# A minibinder for an Hpt domain-containing protein from *Sulfuricurvum* sp.

The target is an Hpt domain-containing protein from *Sulfuricurvum* sp.

Target sequence: MMDNTLYIEGIDIKSALGRVAGNEKLLRKLLGRFVETQTDAITRIKTAIALNDLETAIRESHTIKGLAGNFGANTLFHNAETLEFLLREPMRDHLDEVLLTLEIEFKQIMKKITVSLAITEVSPQTNLQ

Starting binder sequence: MEPLTPEEQRELARMVGAFGLVLPGSPEEYAEAMRDPSKRADLEMLEQLIEDYREVALEERRQ

Structure prediction before any mutation:
């Protein structure tokens, strides 16, 4: 039984740990930073698209893609990759569908990360009130 | 501000490579990266990784 081991549905934790040389404390910090800084990322992307600020939309989409790749969140990676590619295309066919697909997966992954970090951060000191 | 040890610097460099990130080698390379939104995002991710690694490494030394 792996006690207090970080597990997040939809994320390949083993691969992510490999990228940080097995440093679970660092991986937890990177995941926490992702939650802190990316909570509004989908809103920022939608706003940027509405303002025709494609550089911001591409930058934000690329950030989600890169972080998803680093954490082994493969579905999120592919959804963000599709959006980034589409934003660089002149026609941008199916943009609303791609955005909705990304948003659904993004919210699910963010929730799962947040819950898992809260659960696995509860250490023996939880009983010290 | 305490610098990273040579071993920590090597570990960070390996992580940067594993994340597929590239450290600009000059102010000109930095400026070029800032002009492309995808490269700019990569640079921002790199800077954040360095900061987070530094914080964890310094905390571990205090243990």
């Amino acid at each position: 039984m792996m006690d207090n081991t970080l597990y997040i549905e939809g994320i390949d934790i083993k691969s992510a740990l490999g990228r940080v040389a097995g440093n679970e404390k660092l991986l937890r910090k990177l995941l926490g930073r992702f939650v802190e800084t990316q909570t509004d990322a989908i809103t920022r992307i939608k706003t940027a698209i509405a303002l025709n600020d494609l550089e911001t939309a591409i930058r934000e989409s690329h950030t989600i893609k890169g972080l998803a790749g680093n954490f082994g969140a493969n579905t999120l990676f592919h959804n963000a990759e599709t959006l980034e590619f589409l934003l660089r295309e002149p026609m941008r066919d199916h943009l609303d569908e791609v955005l909705l697909t990304l948003e659904i997966e993004f919210k699910q992954i963010m929730k799962k990360i947040t819950v898992s970090l809260a659960i696995t951060e509860v250490s023996p000191q939880t009983n010290l009130q | 501000m305490e610098p990273l040890t040579p071993e920590e610097q090597r570990e960070l460099a390996r992580m940067v490579g594993a994340f597929g990130l590239v450290l600009p080698g000059s102010p000109e390379e930095y400026a070029e990266a800032m002009r492309d939104p995808s490269k700019r995002a990569d640079l921002e991710m790199l800077e954040q990784l360095i900061e987070d690694y530094r914080e964890v490494a310094l905390e571990e030394r205090r243990q």

No binding was measured for anything described here; the structures and the effects of every mutation alike are computed predictions.

## The tail of helix 3 and the face of helix 1

Round 1 took the starting design as its parent sequence. The binder assessed for predicted binding to the target was the E60R variant, and it was expected to bind much less strongly than the parent. E60 sits near the end of the binder's helix 3, where it only grazed the target's N23 and K25. R60 kept a slight touch on N23 and lost the one on K25. Nearby, the binder's V56 also let go of the target's K29. Charge offers a likely reason: the glutamate could attract the positively charged K25, whereas an arginine would tend to repel it. The starting design remained the parent sequence.

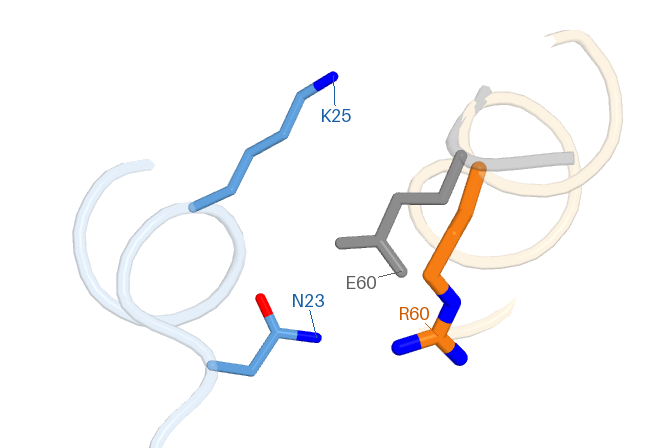
Close-up of E60R, with the old side chain in gray, the new one in orange and the target's N23 and K25 in blue. These views use one predicted model apiece and draw its polar contacts as dashes; a bond that most other predictions lack is treated as absent in the text.

Round 2 evaluated A18G. This binder was predicted to bind more weakly than the parent sequence. A18 lies on the binder's helix 1, and its small methyl side chain rested against the target's R19. Glycine has no side chain beyond a hydrogen, so only a faint touch on R19 was left. Glycine also makes a helix more flexible, which may have added to the loss. The parent sequence was unchanged.

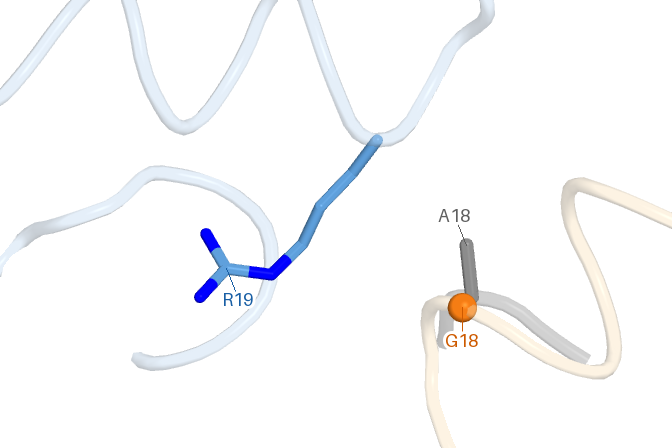
Close-up of A18G beside the target's R19.

Round 3 combined E11D/D42S. With these two mutations, the binder appeared in the prediction to hold the target far less tightly. In the parent, E11 on helix 1 leaned on the target's A21, while D42 on helix 3 both hydrogen-bonded to H62 and lay against it. D11 lost its steady contact with the target altogether. S42 kept the hydrogen bond to H62 but not the broader contact. Both replacements are smaller than the residues they replaced, so lost reach is a plausible cause, but the round cannot say which mutation did the damage. Neither was carried forward.

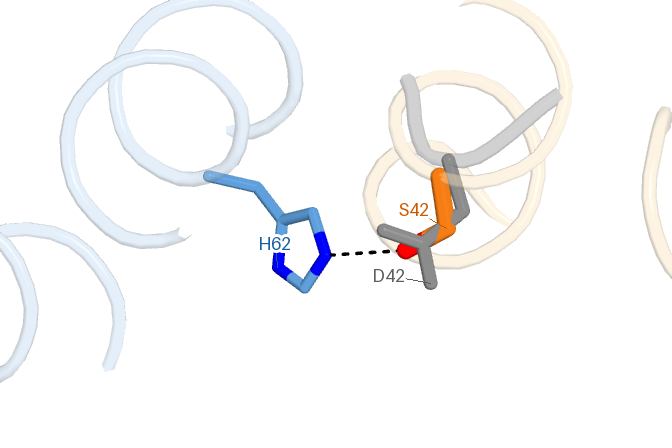
Close-up of D42S beside the target's H62.

Round 4 turned to F19, also on helix 1. For this binder, F19R was predicted to hinder binding. The phenylalanine had sat among the target's R19, V20, L30 and N70. The arginine stayed against R19 and N70 and gained hydrogen bonds, one to the backbone of R19 and one to N70, but it no longer met V20 or L30. The likely lesson is that new polar bonds did not make up for greasy contact lost with a valine and a leucine. F19 stayed in the parent sequence.

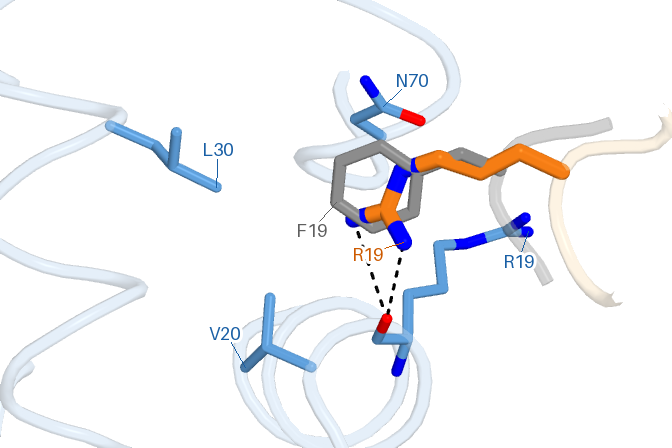
Close-up of F19R among the target's R19, V20, L30 and N70.

## The middle of helix 3, and helix 1 again

Round 5 introduced Q48E. Under this mutation, the interface with the target was predicted to become weaker. Q48, midway along helix 3, lay against the target's R33, and E48 did the same. The binder's E51 even gained a salt bridge with R33, while V56 lost its contact with K29. An acid facing an arginine would ordinarily look favorable, so these contacts do not really explain the decline. The glutamine was kept.

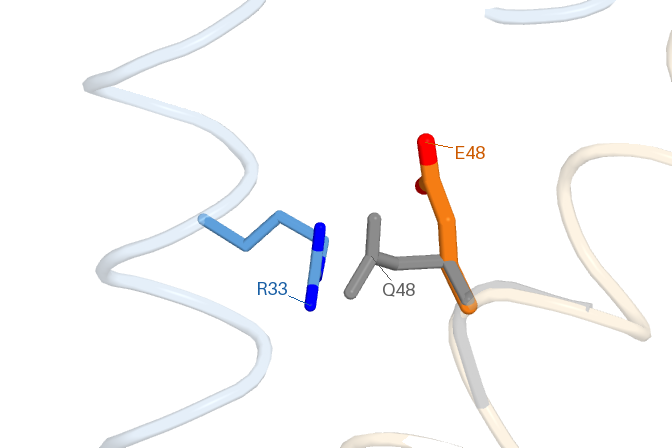
Close-up of Q48E beside the target's R33.

Round 6 assessed predicted binding to the target for the E44A variant, which was expected to bind about as strongly as the parent sequence. E44, on helix 3, had made only a passing touch on the target's R59, and A44 made no steady contact at all. The binder's R40 also came away from R59, and V56 from K29. A long acidic side chain that was hardly engaged had little to lose, which may be why removing it changed so little. With no predicted gain, the mutation was not carried forward.

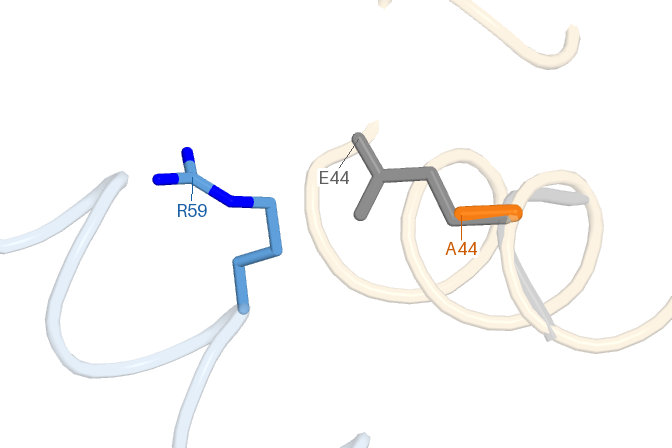
Close-up of E44A beside the target's R59.

Round 7 returned to position 18 and evaluated A18R. This binder was predicted to bind about as strongly as the parent sequence. The alanine's contact with the target's R19 survived the change, and the arginine side chain added a hydrogen bond to the backbone of R19. That gain may have been offset by placing one positive charge near another. Position 18 thus appeared to tolerate a long side chain, though not to profit from it. A18 remained.

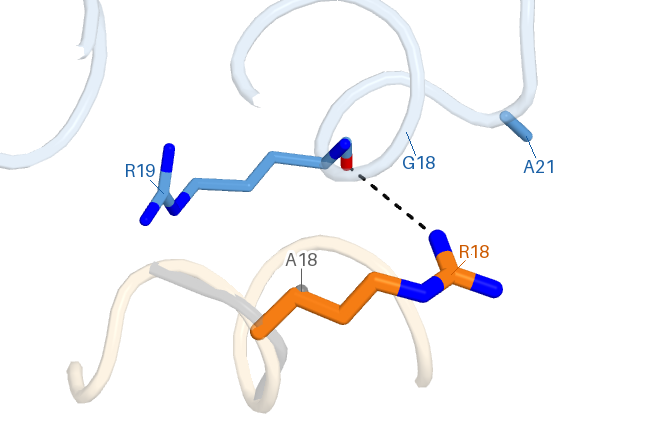
Close-up of A18R beside the target's G18, R19 and A21.

Round 8 tried F19H. With this mutation, the binder appeared in the prediction to hold the target much less tightly. H19 still rested on the target's R19 and N70, but it lost V20 and L30, the same two contacts that F19R had given up. Unlike the arginine, it gained no hydrogen bond in exchange. The binder's V56 also lost K29. Histidine is aromatic but more polar than phenylalanine, and it probably suits this greasy spot less well. F19 stayed.

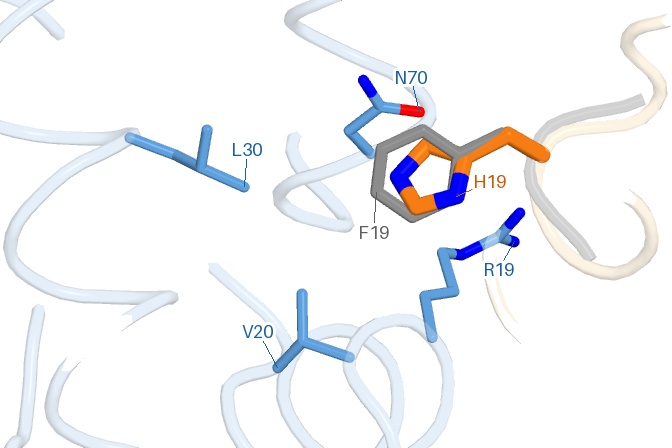
Close-up of F19H among the target's R19, V20, L30 and N70.

## Residue 45 and the helix 1 contacts

Round 9 changed M45, on the stretch of helix 3 that faces the target's T63, G66 and L67. For this binder, M45I was predicted to help binding. The isoleucine held on to G66 and L67 but released T63, which the binder's neighboring A41 then picked up. The contacts therefore shifted more than they grew. One plausible reason for the gain is that isoleucine is as greasy as methionine but less floppy, so less freedom is lost when it settles against the target. M45I was carried forward, and the design containing it became the parent sequence.

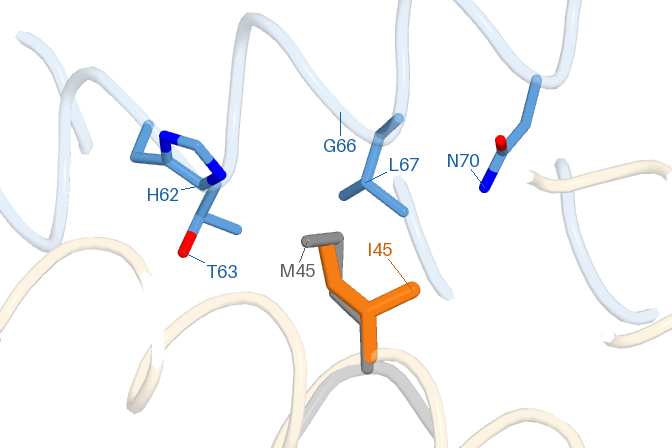
Close-up of M45I among the target's H62, T63, G66, L67 and N70.

Round 10, built on that new parent, made F19G. Under this mutation, the interface with the target was predicted to become much weaker. The phenylalanine's contacts with the target's R19, V20, L30 and N70 all disappeared, since glycine has no side chain to make them. The binder's Y53 gained contact with L26, but A41 lost T63. Deleting the aromatic ring outright probably left a gap that one new contact elsewhere could not fill. The parent sequence kept F19.

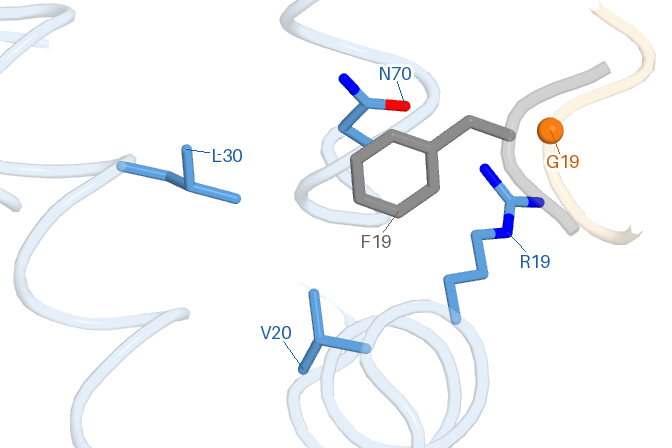
Close-up of F19G among the target's R19, V20, L30 and N70.

Round 11 moved to M15, one turn earlier on helix 1. It was the M15I variant whose binding to the target was assessed, and it was predicted to bind more strongly than the parent sequence. M15 had touched the target's V20 and L26, and I15 kept only V20. On helix 3, however, the binder's Y53 took up L26 and E60 settled against K25. There were losses too: E11 left A21, and the salt bridge between the binder's E59 and the target's K25 was gone. As at position 45, a stiffer greasy side chain may have been the advantage. M15I joined M45I in the parent sequence.

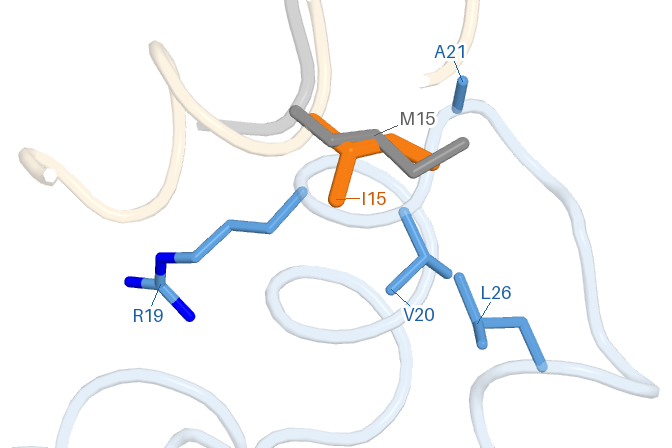
Close-up of M15I among the target's R19, V20, A21 and L26.

## The start of helix 3 and position 19

Round 12 evaluated P37A. This binder was predicted to bind more weakly than the parent sequence. P37 is the first residue of helix 3 and lay against the target's E55, I58 and R59. A37 still met all three, and the binder's I15 even gained A21, so the contacts do not account for the loss. Proline's rigid ring suits the first turn of a helix, and losing that stiffness may have mattered. The proline was retained.

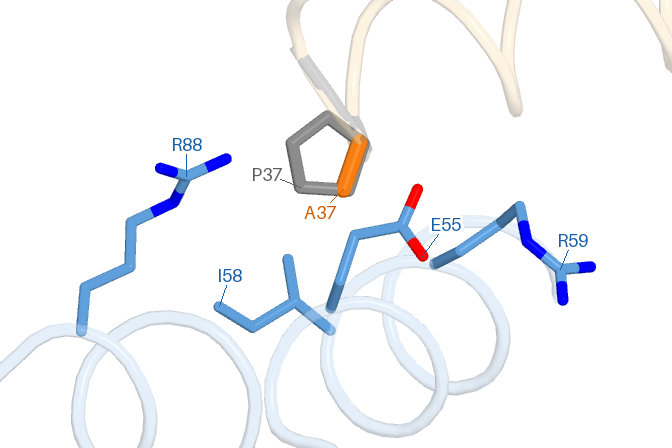
Close-up of P37A among the target's E55, I58, R59 and R88.

Round 13 joined a mutation on each helix, F19W/S38V. With both in place, the binder appeared in the prediction to hold the target more tightly. W19 kept every contact of F19, added the target's L67 and F71, and formed a side-chain hydrogen bond to the backbone of R19. S38 had hydrogen-bonded to H62, E84 and R88 near the start of helix 3; V38 kept only its contact with H62. The binder's D36 also lost its salt bridge with R88, and I45 lost G66, while I15 gained A21. The larger aromatic surface of tryptophan is a likely source of the gain, but the round alone does not separate it from the effect of the valine. Both mutations entered the parent sequence.

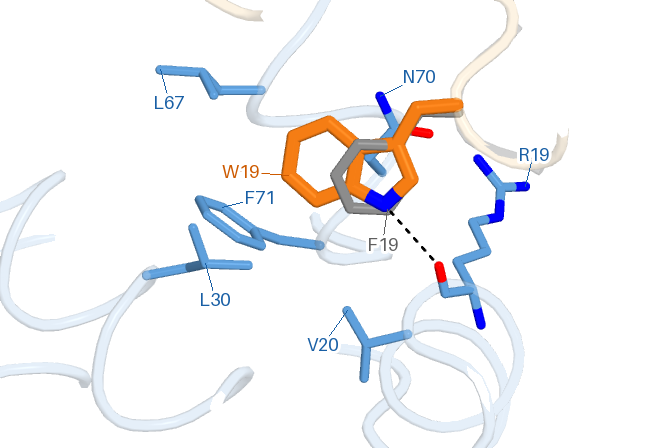
Close-up of F19W among the target's R19, V20, L30, L67, N70 and F71.

Round 14 applied W19Y/P37E to this parent. For this binder, the pair was predicted to hinder binding severely. Y19 kept the target's R19, V20 and N70 but lost L30, L67, F71 and the hydrogen bond to the backbone of R19. E37 formed a salt bridge with R59, yet it also sat close to E55, an acid like itself, and lost I58. Elsewhere, the binder's A41 lost H62, and E55 lost its salt bridge with the target's R33. Less greasy contact and a clash of like charges could each have contributed; the round does not divide the blame. The parent sequence stood.

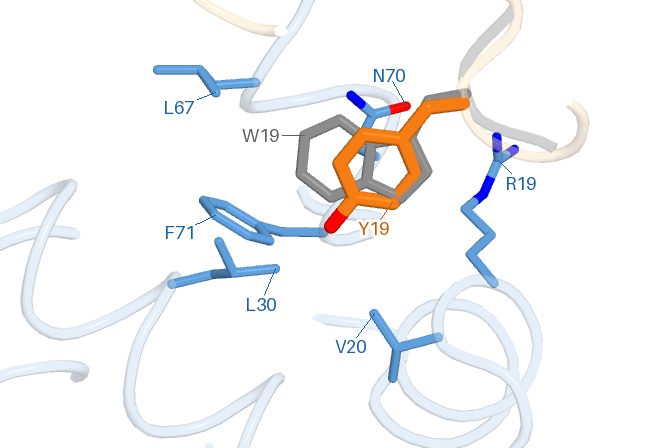
Close-up of W19Y among the target's R19, V20, L30, L67, N70 and F71.

Round 15 paired I15L/W19I. Under these mutations, the interface with the target was predicted to become much weaker. L15 kept V20 but lost A21. I19 retained only N70 out of the tryptophan's whole set of contacts. The binder's A18 also came away from R19 and A41 from R59, although I45 regained G66. Isoleucine is greasy but much smaller than tryptophan, so it probably could not cover the same patch. How much the leucine at position 15 mattered remains open. Neither mutation was kept.

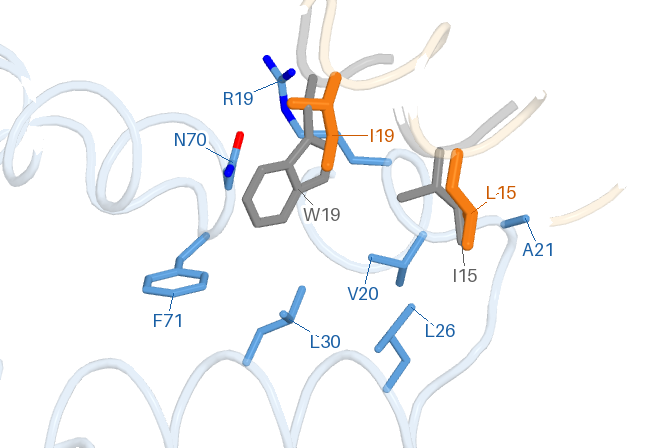
Close-up of I15L and W19I among the target's R19, V20, A21, L26, L30, N70 and F71.

## Helix 3 beside K29 and R33, and helix 1 once more

Round 16 assessed predicted binding to the target for the L49W/D52Q variant, which was expected to bind much less strongly than the parent sequence. L49 had rested on the target's L30; W49 did too, and also reached L67, N70 and F71. Meanwhile the binder's W19 lost R19, L30 and L67, which suggests that the two bulky tryptophans competed for one patch. Q52 still lay against L30 and R33, but an uncharged glutamine cannot form the salt bridge that D52 had made with R33. The binder's E59 did gain a salt bridge with K29. The two mutations were not tested apart, and neither was carried forward.

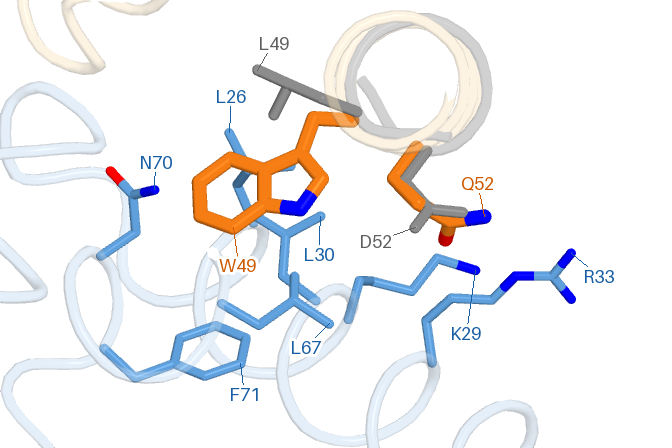
Close-up of L49W and D52Q among the target's L26, K29, L30, R33, L67, N70 and F71.

Round 17 evaluated A18S. This binder was predicted to bind about as strongly as the parent sequence. The serine side chain exchanged the alanine's contact with the target's R19 for a hydrogen bond to that residue's backbone. At the same time, the binder's W19 lost L67 and F71. The new polar bond may have roughly balanced those losses. As with arginine at this position, the hydrogen bond brought no predicted advantage, and the alanine stayed.

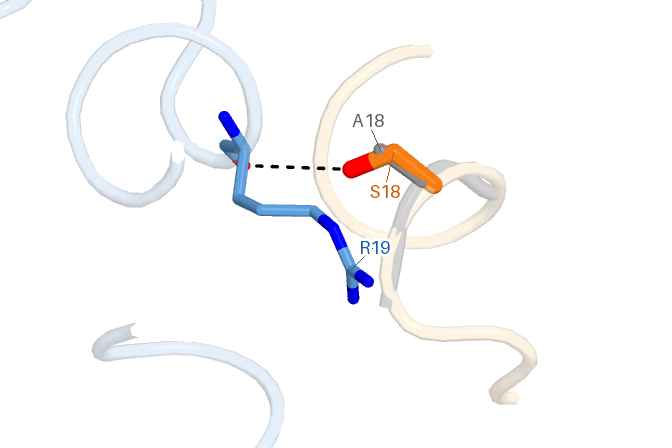
Close-up of A18S beside the target's R19.

Round 18 combined E11D/D52Y. With these mutations, the binder appeared in the prediction to hold the target far less tightly. E11 had only brushed the target's A21 and N23, and D11 had no steady contact. Y52 lay against K29, L30 and R33 and hydrogen-bonded to R33, but the salt bridge from D52 was gone. The binder's Q48 lost R33 as well, and so did the salt bridge from E55. Giving up a negative charge beside two positively charged residues is a plausible cause, though the change at position 11 clouds the picture. D52 and E11 both remained.

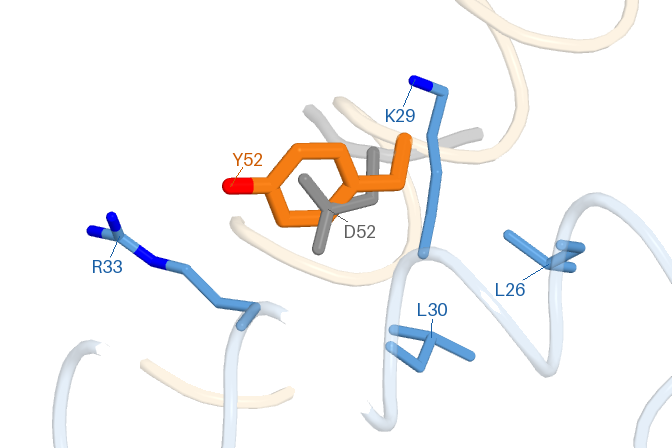
Close-up of D52Y among the target's L26, K29, L30 and R33.

Round 19 put phenylalanine back at position 19 and left V38 in place. For this binder, W19F was predicted to hinder binding. F19 kept the target's R19, V20, L30 and N70 but lost L67, F71 and the hydrogen bond to the backbone of R19. The binder's A41 gained T63, which evidently did not compensate. Because nothing else changed, this round isolates position 19: tryptophan was favored over phenylalanine, probably for its larger aromatic surface. W19 stayed.

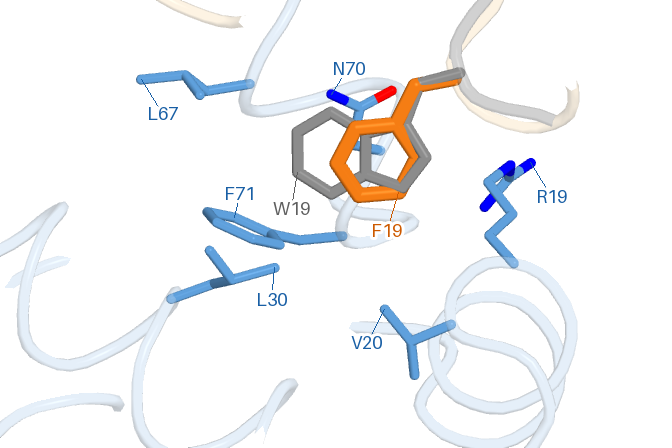
Close-up of W19F among the target's R19, V20, L30, L67, N70 and F71.

The best design overall was therefore the parent sequence that emerged from round 13. It carries M15I, F19W, S38V and M45I, and it was predicted to bind far more strongly than the starting design.

Final binder sequence: MEPLTPEEQRELARIVGAWGLVLPGSPEEYAEAMRDPVKRADLEILEQLIEDYREVALEERRQ

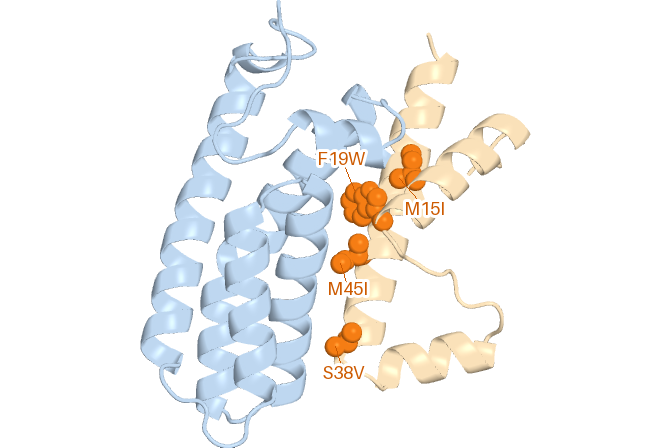
The whole final complex, with the target in pale blue, the binder in pale orange and the side chains that differ from the start shown as orange spheres.

## What this target wants from a binder

The predictions favor a large, greasy aromatic at binder position 19, set among the target's V20, L30, L67, N70 and F71. Tryptophan did better than phenylalanine there. Arginine, histidine and glycine each fell short of phenylalanine when tested alone; tyrosine and isoleucine appeared only in poor pairs. Hydrogen bonds at this spot look like a bonus rather than a substitute for greasy contact.

Positions 15 and 45 favored isoleucine over methionine, which hints at a preference for compact, stiffer greasy side chains facing V20 and L67. Leucine at 15 was never tried by itself. Position 18 accepted alanine, serine or arginine about equally, but glycine is best avoided.

Along helix 3, the target's K25, K29 and R33 call for acidic partners. Turning E60 into arginine was predicted to be very costly, and both replacements of D52 came in poor pairs, so keeping that aspartate is sensible but not proven. More acid is not automatically better, as Q48E showed. L49 is also best left alone, since the only larger residue tried there appeared to crowd W19, albeit alongside another mutation.

At the start of helix 3, P37 was favored over alanine, and a glutamate there would sit near the target's E55. Valine at 38 belongs to the best design, but its own contribution is unknown. The same doubt covers E11 and D42: shortening them featured only in combinations that were predicted to do badly, so they are reasonable to keep until each has been tested alone.